Changing a minibinder against a fungal enzyme

The target is a putative gamma-glutamylcyclotransferase from Helotiales.

Target sequence: MSSQSTTQKPDLTEAIAPPTRLSPPNVPFTPCHMFFYGSLMDTTQLKYITALPSTSTPDLLPATITGFRMKMWSIYPTLIASNHNESVSAVKGMLWKCETETQFESLVRYETDAYTWCFCTARLDDGTVLEGVRTFCWAGEPGSRELEEGTFDLEGWRTNSTFLKIDFDF

Starting binder: MSKGQKVAILLVIAALLKYEGENELAERIEDVIEESYDKDSPRYRYIKKIKGLDFSKMSAEEVKEIFHRYILR

Computed backbone of the complex, before any changes:
Amino acid sequence: MSSQSTTQKPDLTEAIAPPTRLSPPNVPFTPCHMFFYGSLMDTTQLKYITALPSTSTPDLLPATITGFRMKMWSIYPTLIASNHNESVSAVKGMLWKCETETQFESLVRYETDAYTWCFCTARLDDGTVLEGVRTFCWAGEPGSRELEEGTFDLEGWRTNSTFLKIDFDF
Amino acid sequence: MSKGQKVAILLVIAALLKYEGENELAERIEDVIEESYDKDSPRYRYIKKIKGLDFSKMSAEEVKEIFHRYILR
Repeated sequence: MSSQSTTQKPDLTEAIAPPTRLSPPNVPFTPCHMFFYGSLMDTTQLKYITALPSTSTPDLLPATITGFRMKMWSIYPTLIASNHNESVSAVKGMLWKCETETQFESLVRYETDAYTWCFCTARLDDGTVLEGVRTFCWAGEPGSRELEEGTFDLEGWRTNSTFLKIDFDF
Repeated sequence: MSKGQKVAILLVIAALLKYEGENELAERIEDVIEESYDKDSPRYRYIKKIKGLDFSKMSAEEVKEIFHRYILR
């Protein structure tokens, strides 16, 4: 006989259901804003990945998105869908206008198959709302035990990335 | 250090051991890490990608790409 005696209301059972796995829509690329919340907020990295001129200053705009929860995968942040009952689930980041499919494909390659992308809605500091924004997110199961609680520290990433980028001169 | 940093460091050590000819020790490190991940994990797939690589047959650019994509994660 089970020793567990629990009574769950339907709303509580629904509230503890795992989040839905995010997936990209099947749509062609068109120029769009990207929402970055991790290493791509580093403009040196962004320029390197997207082949922007080294002397350029990418135009990054502070923004927030809702409907997502940030988790840590290894040394990188990632996103899963927030639970239906989470009323305040804002992720802070930066918007960048992605002009070409080649730039977008380079970002996808950089993120690897650990990430996929989805549409999101971003809010700027002045209250402007941008639709059709793309953000990278966790490609796997939202309940994966690889995902841990934590916060992303961009300066810490910069320091650790420099240290771990060993130049193997064989 | 975070768990991810520790794993990345261990995989760098395994790569160096392979380069020095210590393949058995390198493979033990890779196997232990691999066994701690589910098969649908990116880390599991990345370790599968680096197992069996012969770095002596690769250019410096190819090695940097392997490190960036599969090890320093």

All structures and effects described here come from computation, not from experiment.

1. Q: The binder's loop residue Asp38 forms a salt bridge with target Arg145. Is D38E likely to hurt the interaction? A: Yes, it likely does, and the starting design remains the incumbent. Glu38 hydrogen-bonds to target Ser144 and the Arg145 backbone, but the salt bridge is gone. The extra carbon may carry the charge out of position.

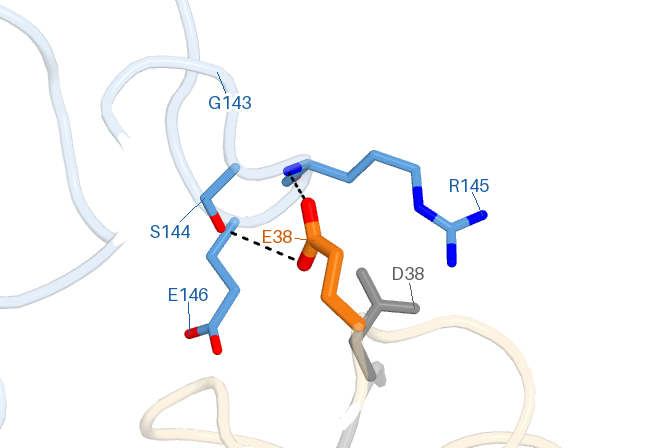
D38E beside target Ser144, Arg145 and Glu146, with the old side chain gray, the new one orange and target residues blue. Dashes in these pictures mark polar contacts in a single prediction; the description keeps to bonds found in a majority of the models.

2. Q: Binder His68, in helix 4, has no lasting target contact. Could H68N cost the binder some grip? A: No, the predicted grip tightens, and this design becomes the incumbent. Asn68 hydrogen-bonds to target Lys165, so a compact amide seems to find a partner the ring could not.

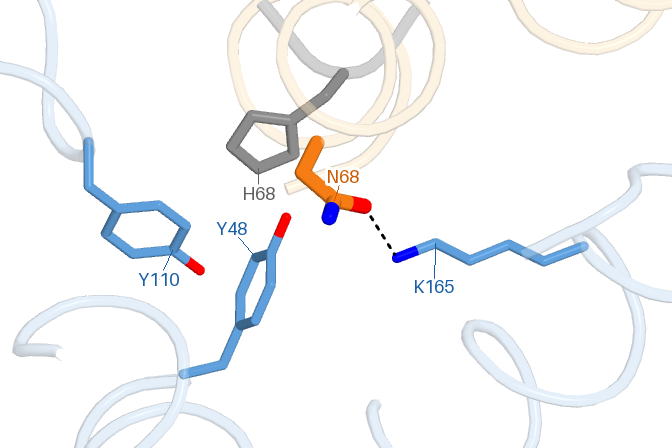
H68N with target Tyr48, Tyr110 and Lys165.

3. Q: Binder Tyr46, in helix 3, rests against target Trp73 and Thr112 and hydrogen-bonds to the latter. In what direction, if any, would Y46R move binding? A: Sharply downward, by prediction, so the incumbent stays. The binder can no longer be placed reliably, perhaps because this patch loses an aromatic ring with nothing to compensate.

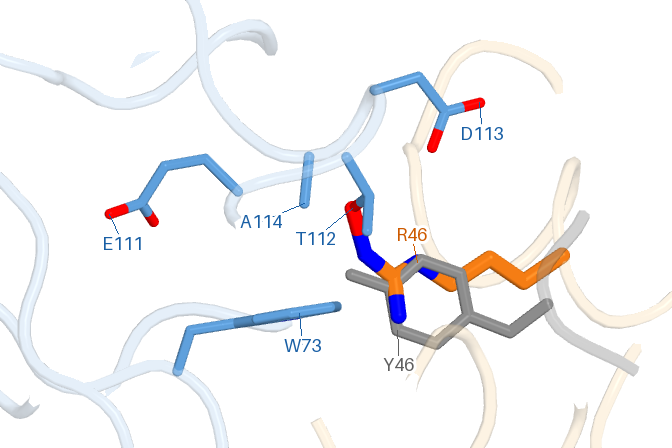
Y46R with target Trp73, Thr112 and Asp113.

4. Q: Arg73, the binder's C-terminal residue, touches target Tyr76, Tyr110 and Tyr115, forms a salt bridge with Glu111, and makes backbone-mediated hydrogen bonds with Tyr76, Tyr110 and Trp157. Would R73Y weaken the interaction? A: Yes, it likely weakens it greatly, and the change is dropped. No dependable bound arrangement emerges. A site of aromatic rings and an acid probably favors a long, positive side chain.

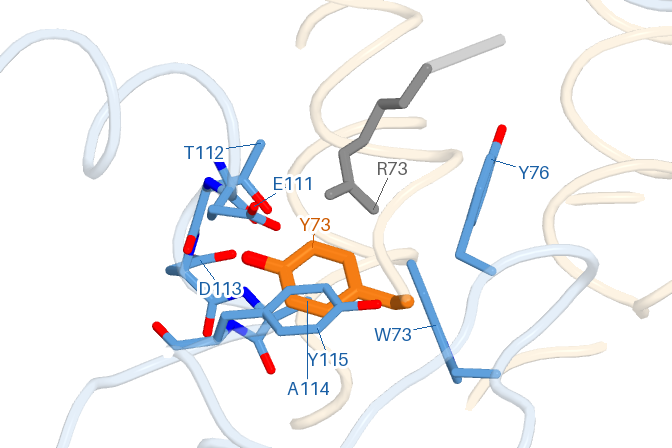
R73Y overlaid on the incumbent's pose, with target Tyr76, Glu111 and Tyr115.

5. Q: Binder Arg69, in helix 4, lies against target Arg109 despite their like charges. Could R69K loosen the binder's hold? A: Yes, the modelled hold loosens, and Arg69 stays. Lys69 only grazes target Arg109 and Thr112, and binder Val12 loses target Leu164. Lysine keeps the charge but lacks arginine's flat end, which may have supplied useful packing.

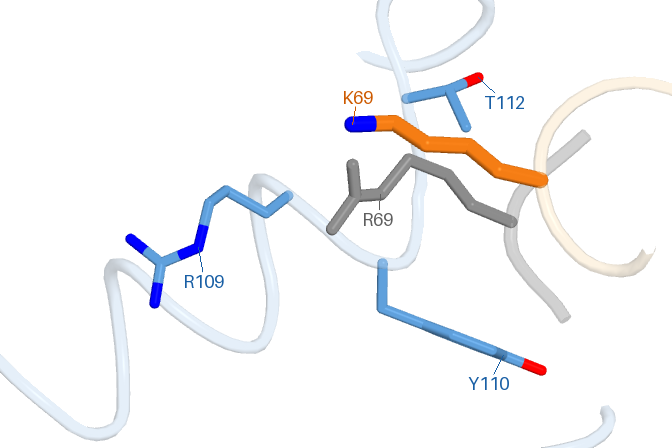
R69K with target Arg109, Tyr110 and Thr112.

6. Q: The binder's loop residue Ser2 hydrogen-bonds to target Glu148, while binder Arg73 pairs with target Glu111 among the tyrosines. Which way, if any, would S2Y with R73Q move binding? A: Far downward in the prediction, and neither is kept. The binder's position becomes uncertain. Losing the arginine's charge would fit step 4, though S2Y may contribute.

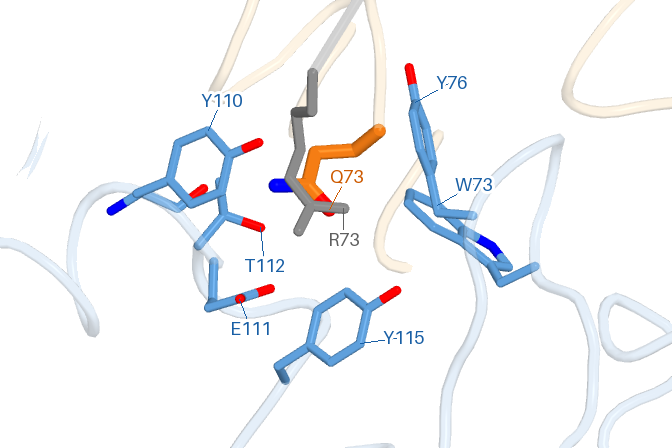
R73Q overlaid on the incumbent's pose, with target Tyr76, Tyr110, Glu111 and Tyr115.

7. Q: Binder Tyr19, in helix 1, touches target Phe168 and hydrogen-bonds to the Asp169 backbone, while binder Tyr46 meets target Trp73 and Thr112. Are Y19M and Y46N likely to hurt? A: Yes, the expected harm is large, and the incumbent stands. No trustworthy complex is found. Two rings leave aromatic patches at once, so either loss could be responsible.

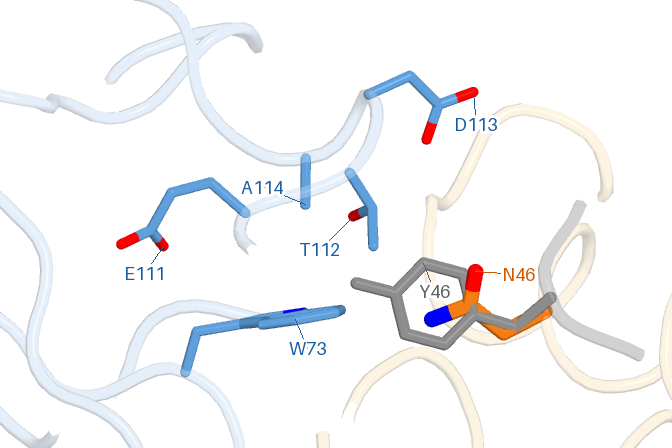
Y46N with target Trp73, Thr112 and Ala114.

8. Q: Binder Arg45, in helix 3, forms a salt bridge with target Asp113, and binder Phe67, in helix 4, contacts target Lys165, Phe168 and Phe170. Could R45Q with F67Y cost some grip? A: Yes, the computed grip weakens, and both are discarded. Gln45 has no consistent partner, while Tyr67 touches target Ile166 and Phe168 and hydrogen-bonds to the Leu164 backbone. The lost salt bridge may outweigh that bond, but the changes are not tested separately.

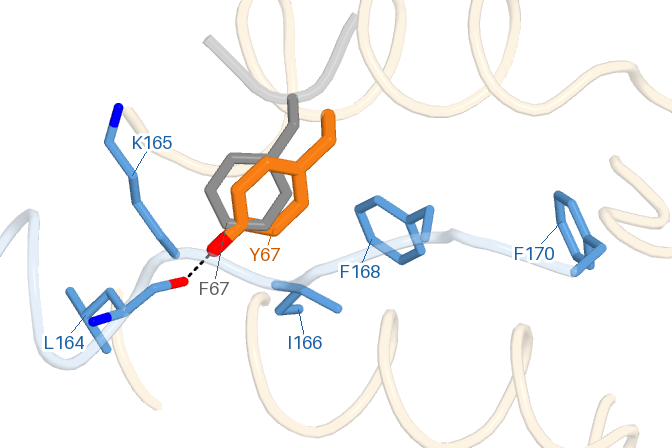
F67Y with target Leu164, Ile166, Phe168 and Phe170.

9. Q: Binder Leu16, in helix 1, touches target Phe168, and binder Pro42, in helix 3, nestles against target Trp73, Ala114 and Trp138. Where would L16V with P42S take binding? A: Steeply downward, as modelled, so the incumbent stays. The binding mode is left unresolved. Both changes reduce nonpolar surface facing aromatic rings, a plausible shared cause.

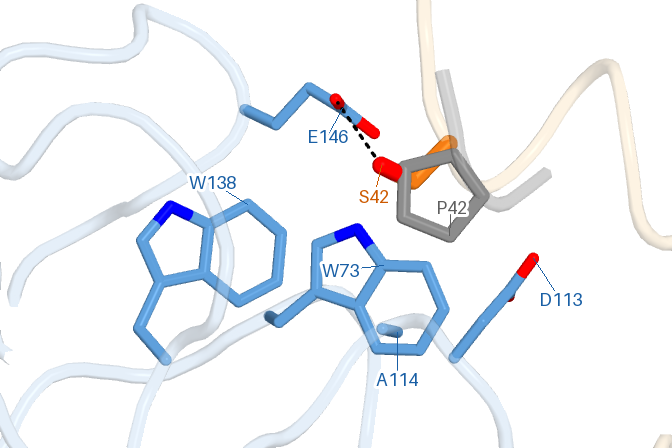
P42S with target Trp73, Ala114 and Trp138.

10. Q: Binder Phe67 contacts target Lys165, Phe168 and Phe170, and binder Arg69 leans on target Arg109. Would F67I with R69W harm the interaction? A: Yes, probably severely, and neither carries forward. There is no credible placement to inspect. Isoleucine's branch near the backbone may strain helix 4, or tryptophan may be too bulky.

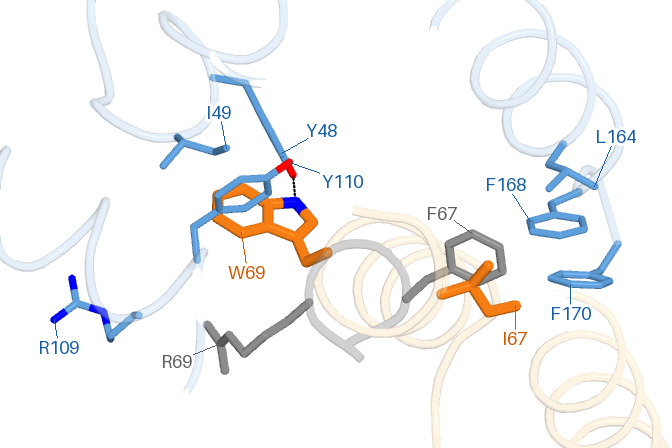
F67I and R69W with target Arg109, Leu164, Phe168 and Phe170.

11. Q: Binder Glu61, in helix 4, hydrogen-bonds to target Tyr48. Could E61K cost the binder some grip? A: Yes, the predicted grip slackens, so Glu61 stays. Lys61 makes no persistent contact, presumably because it cannot accept a hydrogen bond from the tyrosine hydroxyl.

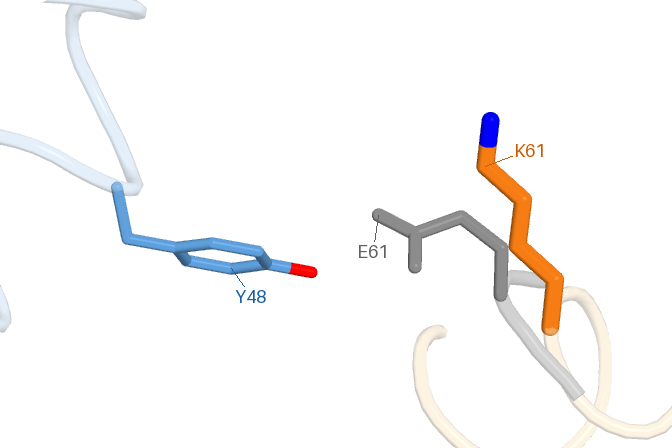
E61K with target Tyr48.

12. Q: Binder Val12, in helix 1, touches target Leu164, and the binder's loop residue Tyr37 lies against target Glu146. In what direction, if any, would V12I with Y37N move binding? A: Strongly downward, by prediction, and the incumbent holds. The model cannot settle on a complex. Crowding at position 12 or the missing ring at 37 could be the reason.

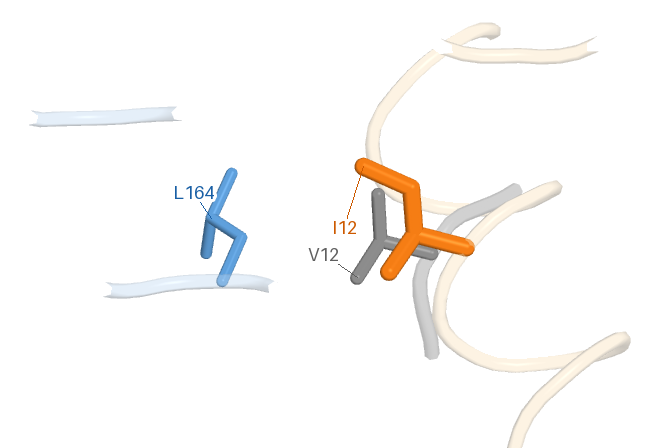
V12I overlaid on the incumbent's pose, with target Leu164.

13. Q: Binder Pro42 sits against target Trp73, Ala114 and Trp138, and binder Tyr46 against target Trp73 and Thr112. Is P42Y with Y46R likely to hurt? A: No, the pair should actually help, and it joins Asn68 in the new incumbent. Tyr42 keeps proline's partners and adds target Asp113, Gly140 and a backbone hydrogen bond to Glu146. Arg46 hydrogen-bonds to target Thr112 and takes over the Asp113 salt bridge from binder Arg45. Since Y46R alone fares badly in step 3, Tyr42 appears to make the difference, perhaps by replacing the lost ring.

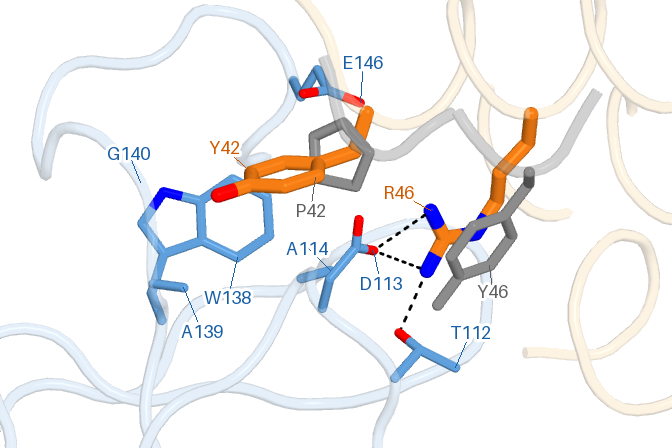
P42Y and Y46R with target Thr112, Asp113, Trp138 and Glu146.

14. Q: Binder Arg43, in helix 3, hydrogen-bonds to target Ser74 and, through its backbone, to Glu146. Could R43M loosen the grip? A: No, the computed grip tightens greatly, making this the incumbent. Met43 keeps the backbone bond and settles against target Trp73, whose ring probably suits a flexible, nonpolar neighbor. Elsewhere, binder Ala60 gains target Phe170 and binder Asn68 gains target Gln45 and Tyr48, although binder Arg46 loses its salt bridge.

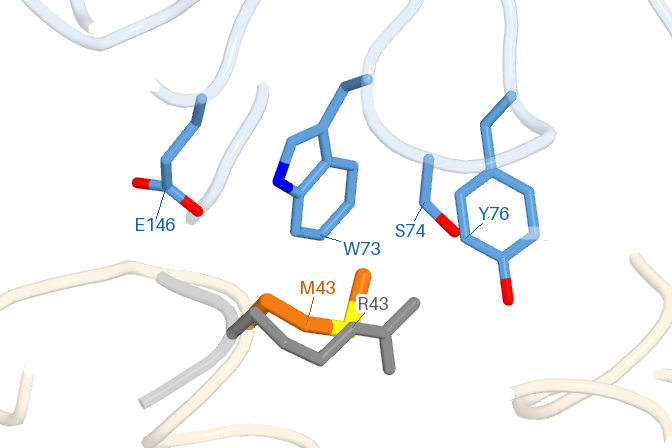
R43M with target Trp73, Ser74 and Glu146.

15. Q: Binder Tyr19 now touches target Phe170, while binder Arg73 contacts target Tyr76, Tyr110 and Trp157 and pairs with Glu111. Which way would Y19F with R73V shift binding, if at all? A: Far downward, in the model, and both are dropped. Phe19 has no regular contact. Val73 touches target Tyr110 and bonds to Tyr76 through its backbone, but cannot form the salt bridge. That loss fits steps 4 and 6, though Y19F may share the blame.

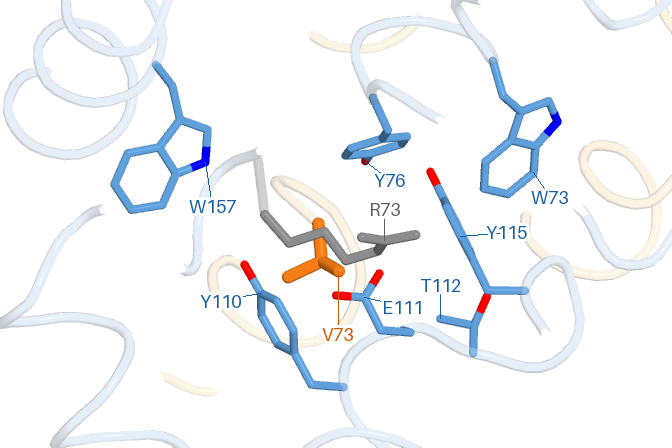
R73V with target Tyr76, Tyr110, Glu111 and Trp157.

16. Q: In the incumbent, binder Phe67 only brushes target Leu164. Is F67L likely to hurt? A: No, the interaction probably stays about the same, and Phe67 is retained. Leu67 rests against target Leu164, while contact with target Tyr48 passes from binder Asn68 to Glu65. Either nonpolar side chain seems adequate here.

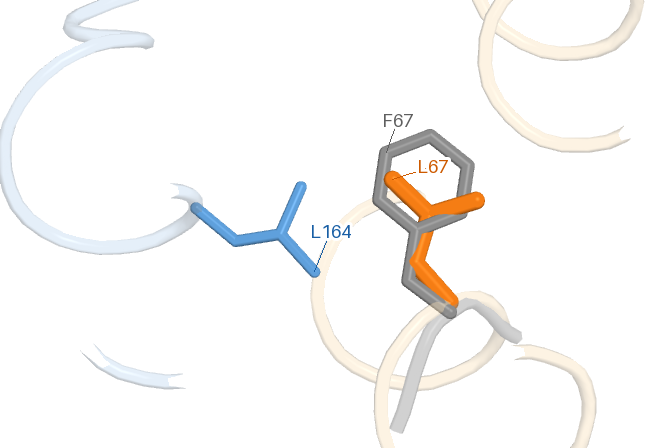
F67L with target Leu164.

17. Q: Binder Leu16 makes only glancing contact with target Phe170, and binder Met43 lies against target Trp73 with a backbone bond to Glu146. Could L16M with M43F cost some grip? A: Yes, the predicted grip loosens greatly, and the incumbent stays. Met16 reaches target Phe168 and Phe170, and Phe43 adds target Ser74 to methionine's partners. These fuller contacts do not explain the decline.

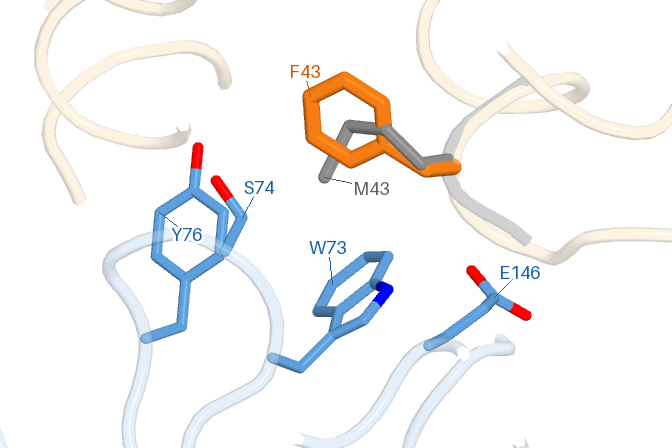
M43F with target Trp73, Ser74 and Glu146.

The best design is that of step 14, which carries P42Y, R43M, Y46R and H68N and is predicted to bind far better than the start.

Final binder: MSKGQKVAILLVIAALLKYEGENELAERIEDVIEESYDKDSYMYRRIKKIKGLDFSKMSAEEVKEIFNRYILR

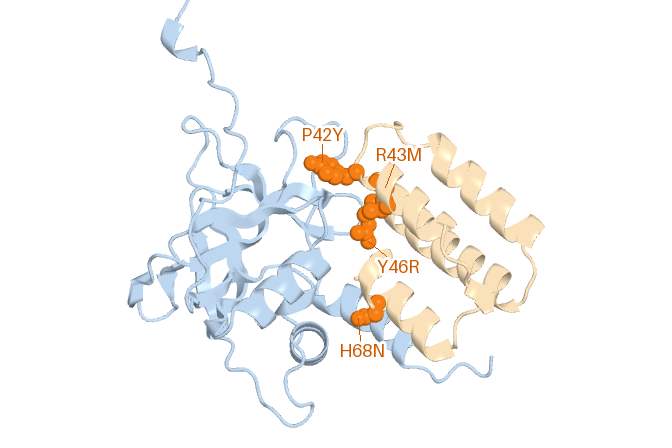
The final complex, with the target pale blue, the binder pale orange and the changed side chains as orange spheres.

For this target, the predictions favor nonpolar cover over its Trp73 and Trp138, supplied by an aromatic ring at binder position 42 and a flexible methionine at 43. They also favor arginine at binder position 73, pairing with target Glu111 beside Tyr76 and Tyr110, while the preceding binder backbone bonds to target Tyr76 and Trp157. Around these anchors, the preferred design has Asp38 for target Arg145, Arg45 for target Asp113, a small amide at 68 for target Gln45 and Tyr48, and Tyr19 and Ala60 against target Phe170. Binder position 67 accepts phenylalanine or leucine.

The predictions argue against replacing binder Arg73, lengthening Asp38, putting lysine at 61 or 69, or removing the ring at 46 without providing one at 42. Extra contacts alone are no assurance of better predicted binding.